Student: A lone tryptophan lies in the site this nanobody covers, on a ParB/Sulfiredoxin domain-containing protein from Actinomycetota.

The target is: MDDQGRFGLETALAAAERDELAVWVGDFLASAGSDNEVLGAALAQRPHWWVGPLELELSDLERLAGPEDDALCAVDDEEWEDDIDSMEDSLGDGWAPPPLLVQYDGGRLLLQDGNHRYEAMVRAGERRGWGIVYFDVEADRDRFVADHGVSGHVPTNG

The starting nanobody is: QVQLVESGGGLAKPGGSLRLSCVATGTSVRYRRMGWYRQAPGKDRELVAEISISGSTNYADSVKGRFTISRDDAKNAVYLQMSDLKSEDTAVYYCNIPRLRVAGSSSSDDDYWGQGTRVTVSS

Predicted starting complex, target first:
Amino acid sequence: MDDQGRFGLETALAAAERDELAVWVGDFLASAGSDNEVLGAALAQRPHWWVGPLELELSDLERLAGPEDDALCAVDDEEWEDDIDSMEDSLGDGWAPPPLLVQYDGGRLLLQDGNHRYEAMVRAGERRGWGIVYFDVEADRDRFVADHGVSGHVPTNG
Amino acid sequence: QVQLVESGGGLAKPGGSLRLSCVATGTSVRYRRMGWYRQAPGKDRELVAEISISGSTNYADSVKGRFTISRDDAKNAVYLQMSDLKSEDTAVYYCNIPRLRVAGSSSSDDDYWGQGTRVTVSS
């Protein structure tokens, strides 16, 4: 309840409007709902540039490849499937998951946090999901905004 | 300014082939989800094919196995290869780049569309 009230689309949007999306993401990654302190620590080491929340096509996202595929499999396969099934049921009941965390890399959109939420949304037949995109270089963020023709004011942090 | 210019439409016989081209300016096709839609007289515009940023493709059931979408980053173009054409494929074909929606926006901005290229399949 408290984590759902603290970390959702509306609170992410409010943070973006205050130019505090980086703080919101760091708090979320440290929370029980995400428990991804390694990524949170990595992101805190230097500044990043942010866009979102954006409604993204799930098929545009790429999952992490290489050694961290083993990290996804480090959880017992039965527990992984049980977690996905539980999230899928929650989506059917109207649950709005926290935005996915996505890294921009040379035109690619790499899913960095939310692998369970992503899989549950895909299994539930969702085409789209909310995401927050971050960039290692300010020029990439600026080009992304220009290239994708996002409408309205796009919240950013510099 | 993003602009899309379609070409390659024309008259074909049933069983024939056409290749549609869509050249983009003002953006790079490499970094965009892109699609082909069509609109037959008296019908709503419908998705024909799309290609994601990552290169995955999706097709309407009515064209699966007959049409292929592809992207050429060097020419900044997307193509629709149409084979085994049927009279039901007669339509104006439009190139599309969807726009991203920002949370909290009540956006009514249209996607980017070309002006269309006409395909007529008749015996």

How should I read the comparisons?

Tutor: Structures and binding effects alike are model predictions, and experiments might disagree. Each design is compared with the parent, the best so far. Numbering is sequential along each chain, with no antibody scheme. Edited residues are the nanobody's, and the residues they touch are the target's.

Student: In CDR1, Thr27 hydrogen-bonds to the backbone of Asp147. What does T27R do?

Tutor: It is predicted to bind much worse, with no reliable bound arrangement. Arginine may be too long for this close approach.

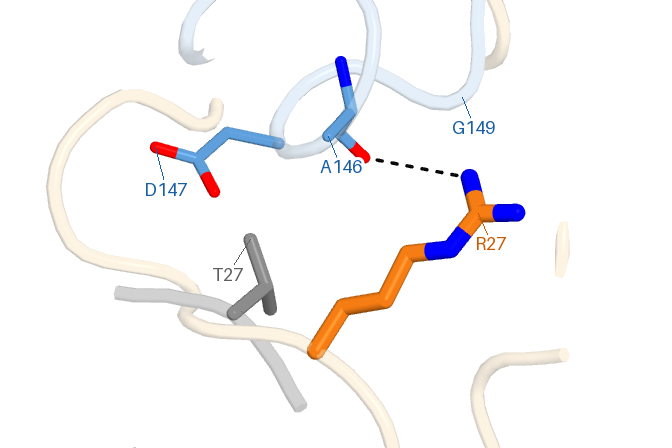
T27R near target Ala146, Asp147 and Gly149, with the old side chain gray, the new one orange and target residues blue. Only one of the repeated predictions is pictured each time, with dashes for its possible hydrogen bonds; the text counts only contacts that most of the models share.

Student: Tyr112 in CDR3 only grazes Gly149. What about Y112V?

Tutor: That is predicted to be neutral. Valine makes no lasting contact, while nanobody Ile53 picks up target Leu109. The ring seems to contribute little.

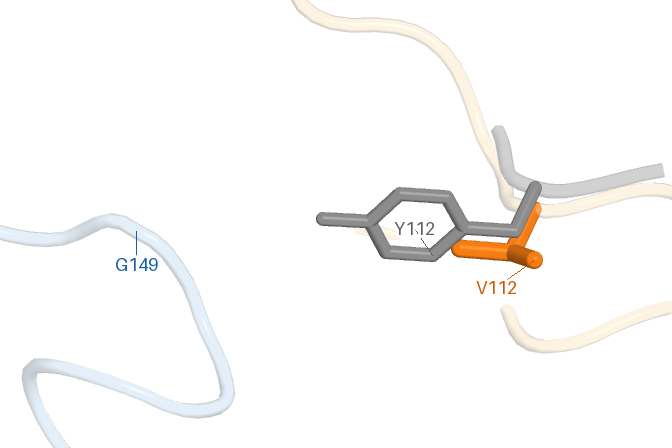
Y112V beside target Gly149.

Student: Arg33 in CDR1 packs against Glu57, hydrogen-bonds to Ser59 and forms a salt bridge with Asp60, though it is near the positive Arg127. And R33Y?

Tutor: Predicted affinity is far lower, and the complex becomes uncertain. This acidic patch probably needs the charge that tyrosine lacks.

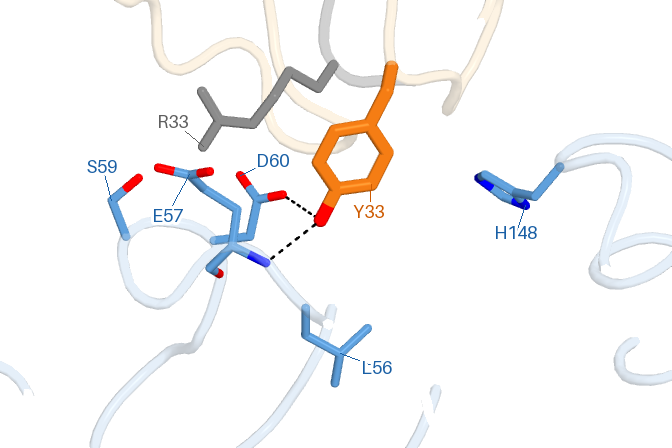
R33Y with target Glu57, Ser59 and Asp60.

Student: Ala103 in CDR3 touches Leu13, Pro53 and that tryptophan, Trp130, and shares a backbone hydrogen bond with Pro53. How does A103I fare?

Tutor: It is predicted to bind worse. Isoleucine reaches Leu9 but loses Pro53, and nanobody Arg101 stops packing on Glu55 and Trp130. The extra bulk likely displaces the loop.

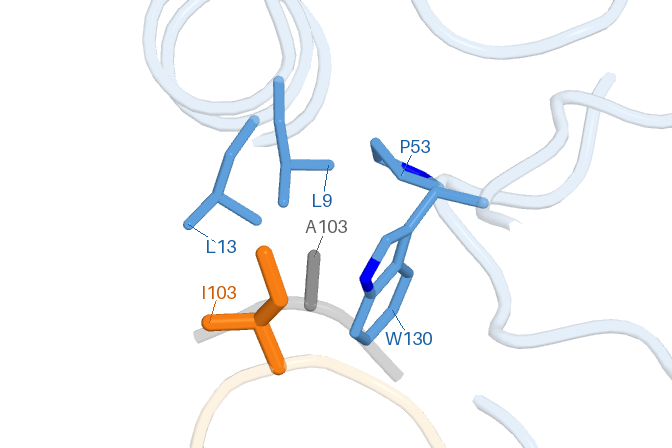
A103I among target Leu9, Leu13, Pro53 and Trp130.

Student: Back at Tyr112, with its faint touch on Gly149, what does Y112P do?

Tutor: It is predicted to be deleterious. Proline has no lasting contact, but neither does valine, so I suspect its backbone constraint disturbs the base of CDR3.

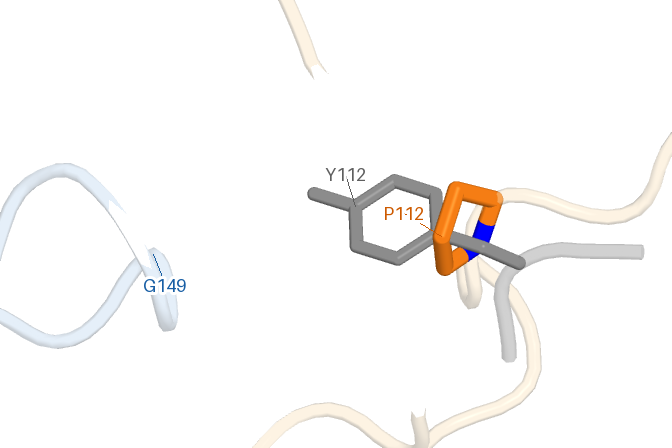
Y112P beside target Gly149.

Student: Arg101 in CDR3 pairs backbones with Glu55, forms a salt bridge to it, and packs on it and Trp130. What about R101W?

Tutor: Predicted affinity drops sharply, and no dependable placement emerges. A broad, uncharged ring may fit poorly against this strand.

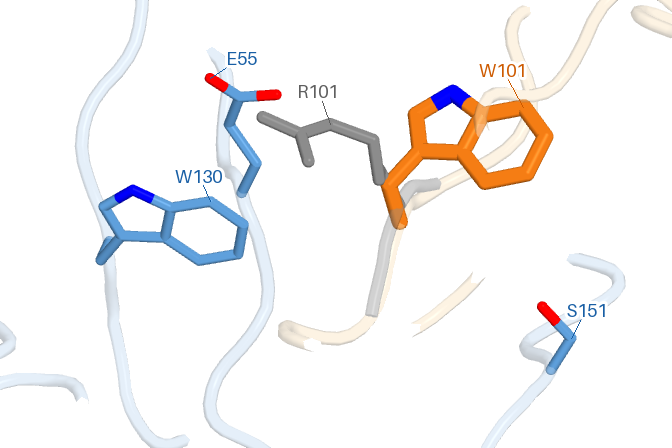
R101W with target Glu55, Trp130 and Ser151.

Student: Arg32 in CDR1 bonds to the Asp147 backbone and rests against His148. And R32N?

Tutor: It is predicted to bind better and becomes the parent. Asparagine keeps the hydrogen bond and gives up the His148 packing. The contacts don't explain the gain, though a shorter, uncharged side chain may be easier to accommodate.

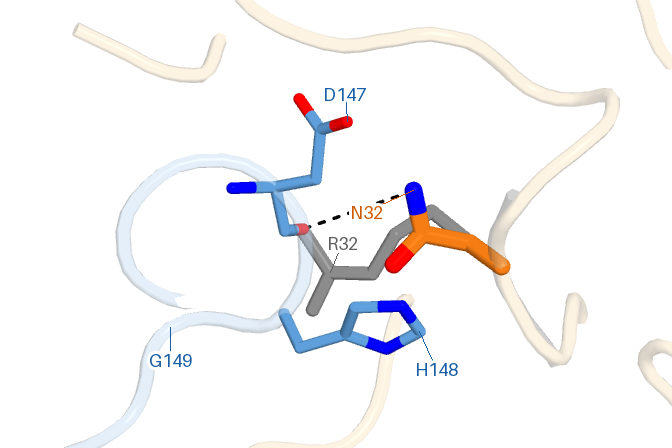
R32N with target Asp147, His148 and Gly149.

Student: Ser52 in CDR2 hydrogen-bonds to the Ser59 backbone. How does S52Q do?

Tutor: It is predicted to be strongly deleterious, leaving no trustworthy pose. There is probably too little room for glutamine.

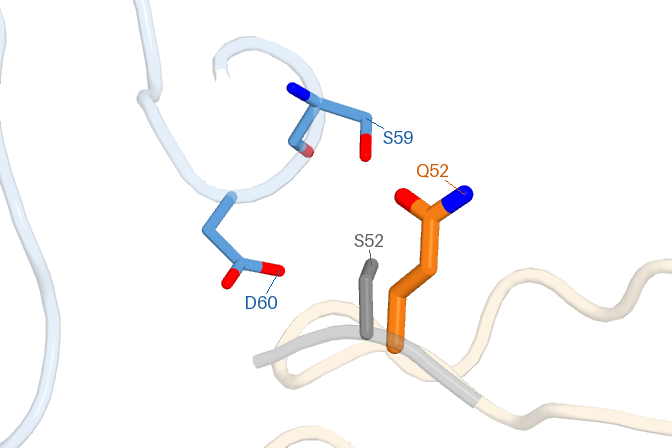
S52Q beside target Ser59 and Asp60.

Student: Val102 in CDR3 lies against Leu54 and Ser151. What does V102Y do?

Tutor: Predicted affinity is higher, so the edit is carried forward. Tyrosine contacts Leu13, Gly52, Pro53, Leu54, His153, Val154 and Pro155, and hydrogen-bonds to Glu17. Nanobody Leu100 loses Val150 but gains backbone bonds to Ser151. The ring seems to fill a largely nonpolar hollow that valine leaves open.

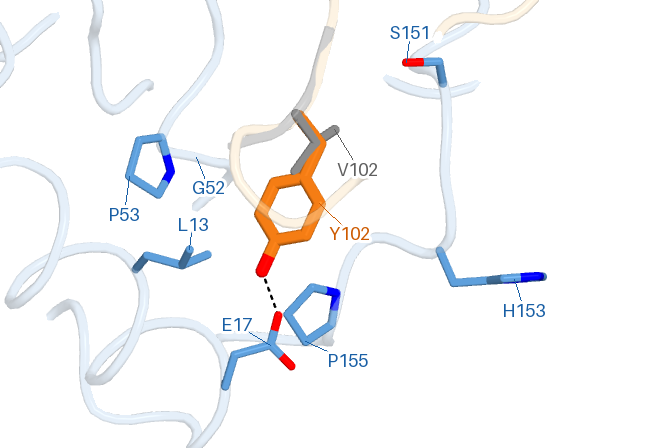
V102Y among target Leu13, Glu17, Pro53, His153 and Pro155.

Student: Arg101 holds Glu55 and Trp130, and Asp109, also in CDR3, touches Ser151. What about R101Y with D109S?

Tutor: Together they are predicted to bind far worse, with no convincing complex. The tryptophan result makes another ring at 101 the suspect, but the edits can't be separated.

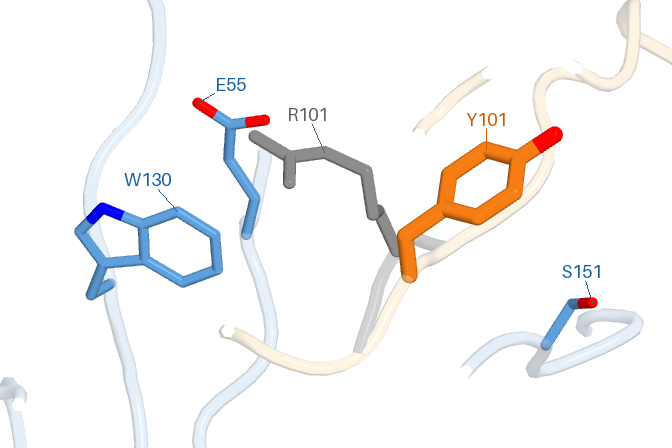
R101Y with target Glu55, Trp130 and Ser151.

Student: Ile53 in CDR2 packs on Asp60 and bonds to it through its own backbone. And I53V?

Tutor: That is predicted to be deleterious. Valine merely brushes Asp60 and Gly107, and nanobody Ser54 loses its bond to the Ser59 backbone. Isoleucine's extra carbon may help seat the loop.

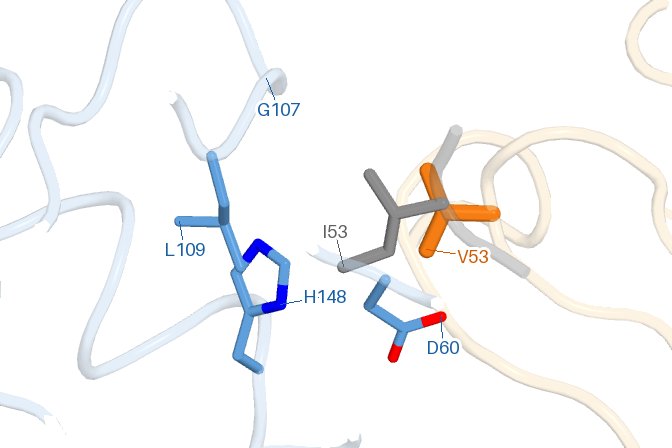
I53V with target Asp60, Gly107, Leu109 and His148.

Student: In the current parent, Asn32 only skims Asp147 and His148. How does N32L fare?

Tutor: It is predicted to be beneficial and joins the parent. Leucine packs against both residues. Nanobody Ile53 gains target Leu109, while nanobody Thr27 loses its bond to the Asp147 backbone. Snug packing appears to count for more than polarity at 32.

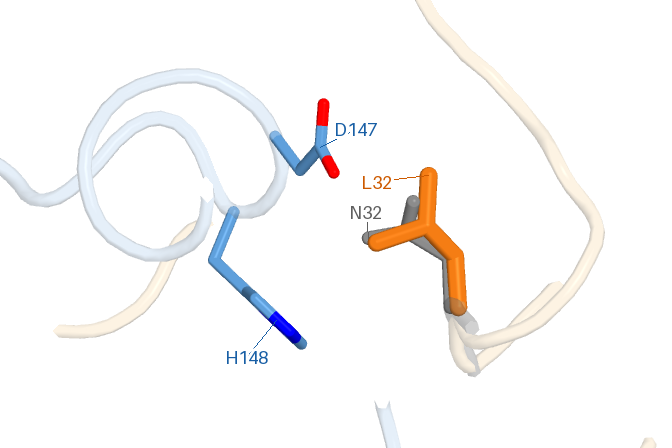
N32L against target Asp147 and His148.

Student: Tyr31 in CDR1 rests on Gly106 and Gly107 and bonds to the Gly106 backbone. What about Y31F?

Tutor: Predicted affinity is about the same, so tyrosine stays. Phenylalanine keeps the packing without the bond, suggesting the hydroxyl is dispensable.

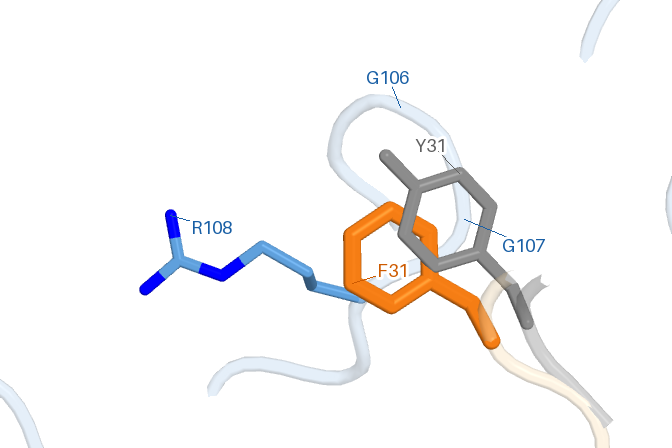
Y31F near target Gly106, Gly107 and Arg108.

Student: Arg101 still has its backbone bond, packing and salt bridge with Glu55. What does R101K do?

Tutor: It is predicted to be neutral, and arginine stays. Lysine retains only the backbone bond, so the salt bridge looks optional. A slender, flexible, positive side chain may be enough.

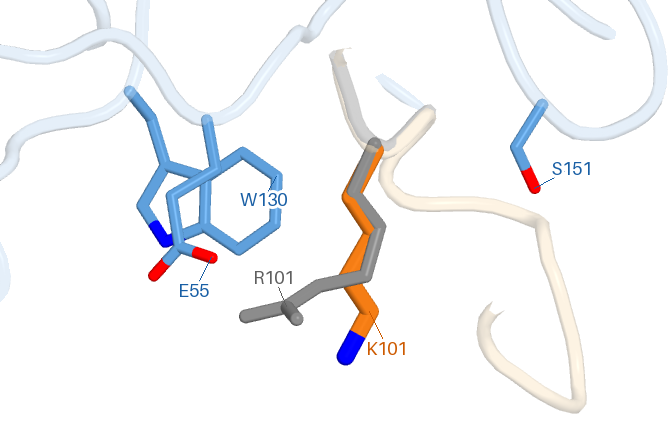
R101K with target Glu55, Trp130 and Ser151.

Student: Ser52 bonds to the Ser59 backbone and touches Asp60. Leu100 in CDR3 packs on Leu56, Phe144 and His148, with backbone bonds to His148 and Ser151. What about S52T with L100M?

Tutor: The pair is predicted to bind better and is kept. Methionine preserves leucine's contacts, while threonine hardly reaches Ser59 and Asp60. Nanobody Glu50 loses its salt bridge to Arg127, and nanobody Ser54 its bond to Ser59. Methionine might fit more comfortably, but the contacts don't account for the gain, and neither edit can be credited alone.

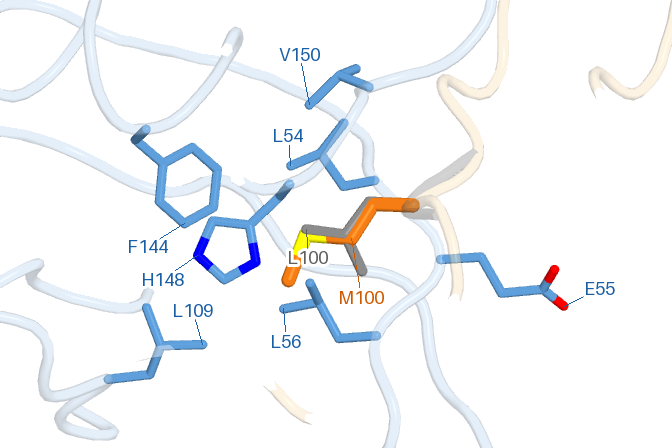
L100M among target Leu56, Phe144, His148 and Val150.

Student: Which design is best overall?

Tutor: The one with leucine at 32, S52T, L100M and V102Y. It is predicted to bind far better than the start, with a confidently modelled interface.

Its sequence is: QVQLVESGGGLAKPGGSLRLSCVATGTSVRYLRMGWYRQAPGKDRELVAEITISGSTNYADSVKGRFTISRDDAKNAVYLQMSDLKSEDTAVYYCNIPRMRYAGSSSSDDDYWGQGTRVTVSS

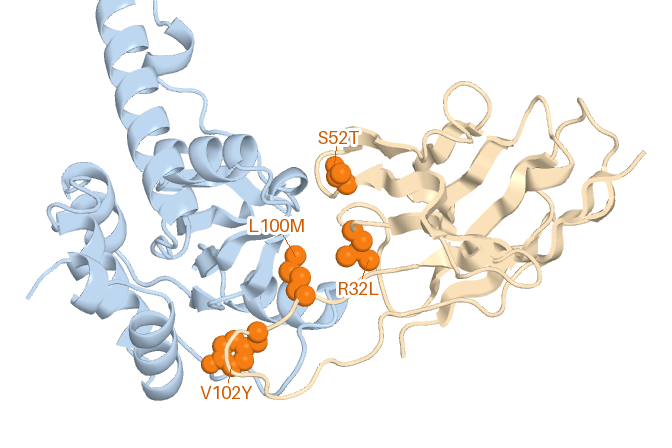
The final complex, with the target pale blue, the nanobody pale orange and side chains that differ from the start as orange spheres.

Student: So what does this target want from a binder?

Tutor: The predictions favor a CDR3 that bonds along the target's backbone. Within it, they favor a nonpolar residue at 100 against Phe144, arginine or lysine at 101 beside Glu55, tyrosine at 102 reaching Glu17, and a small alanine at 103 by Trp130.

In the other loops, they favor Arg33 at the acidic patch, Leu32 against His148, a small residue at 52 and Ile53 on Asp60. The hydroxyl at 31 and the ring at 112 seem optional. They disfavor arginine at 27, rings at 33 or 101, glutamine at 52, a shorter side chain at 53, added bulk at 103 and proline at 112.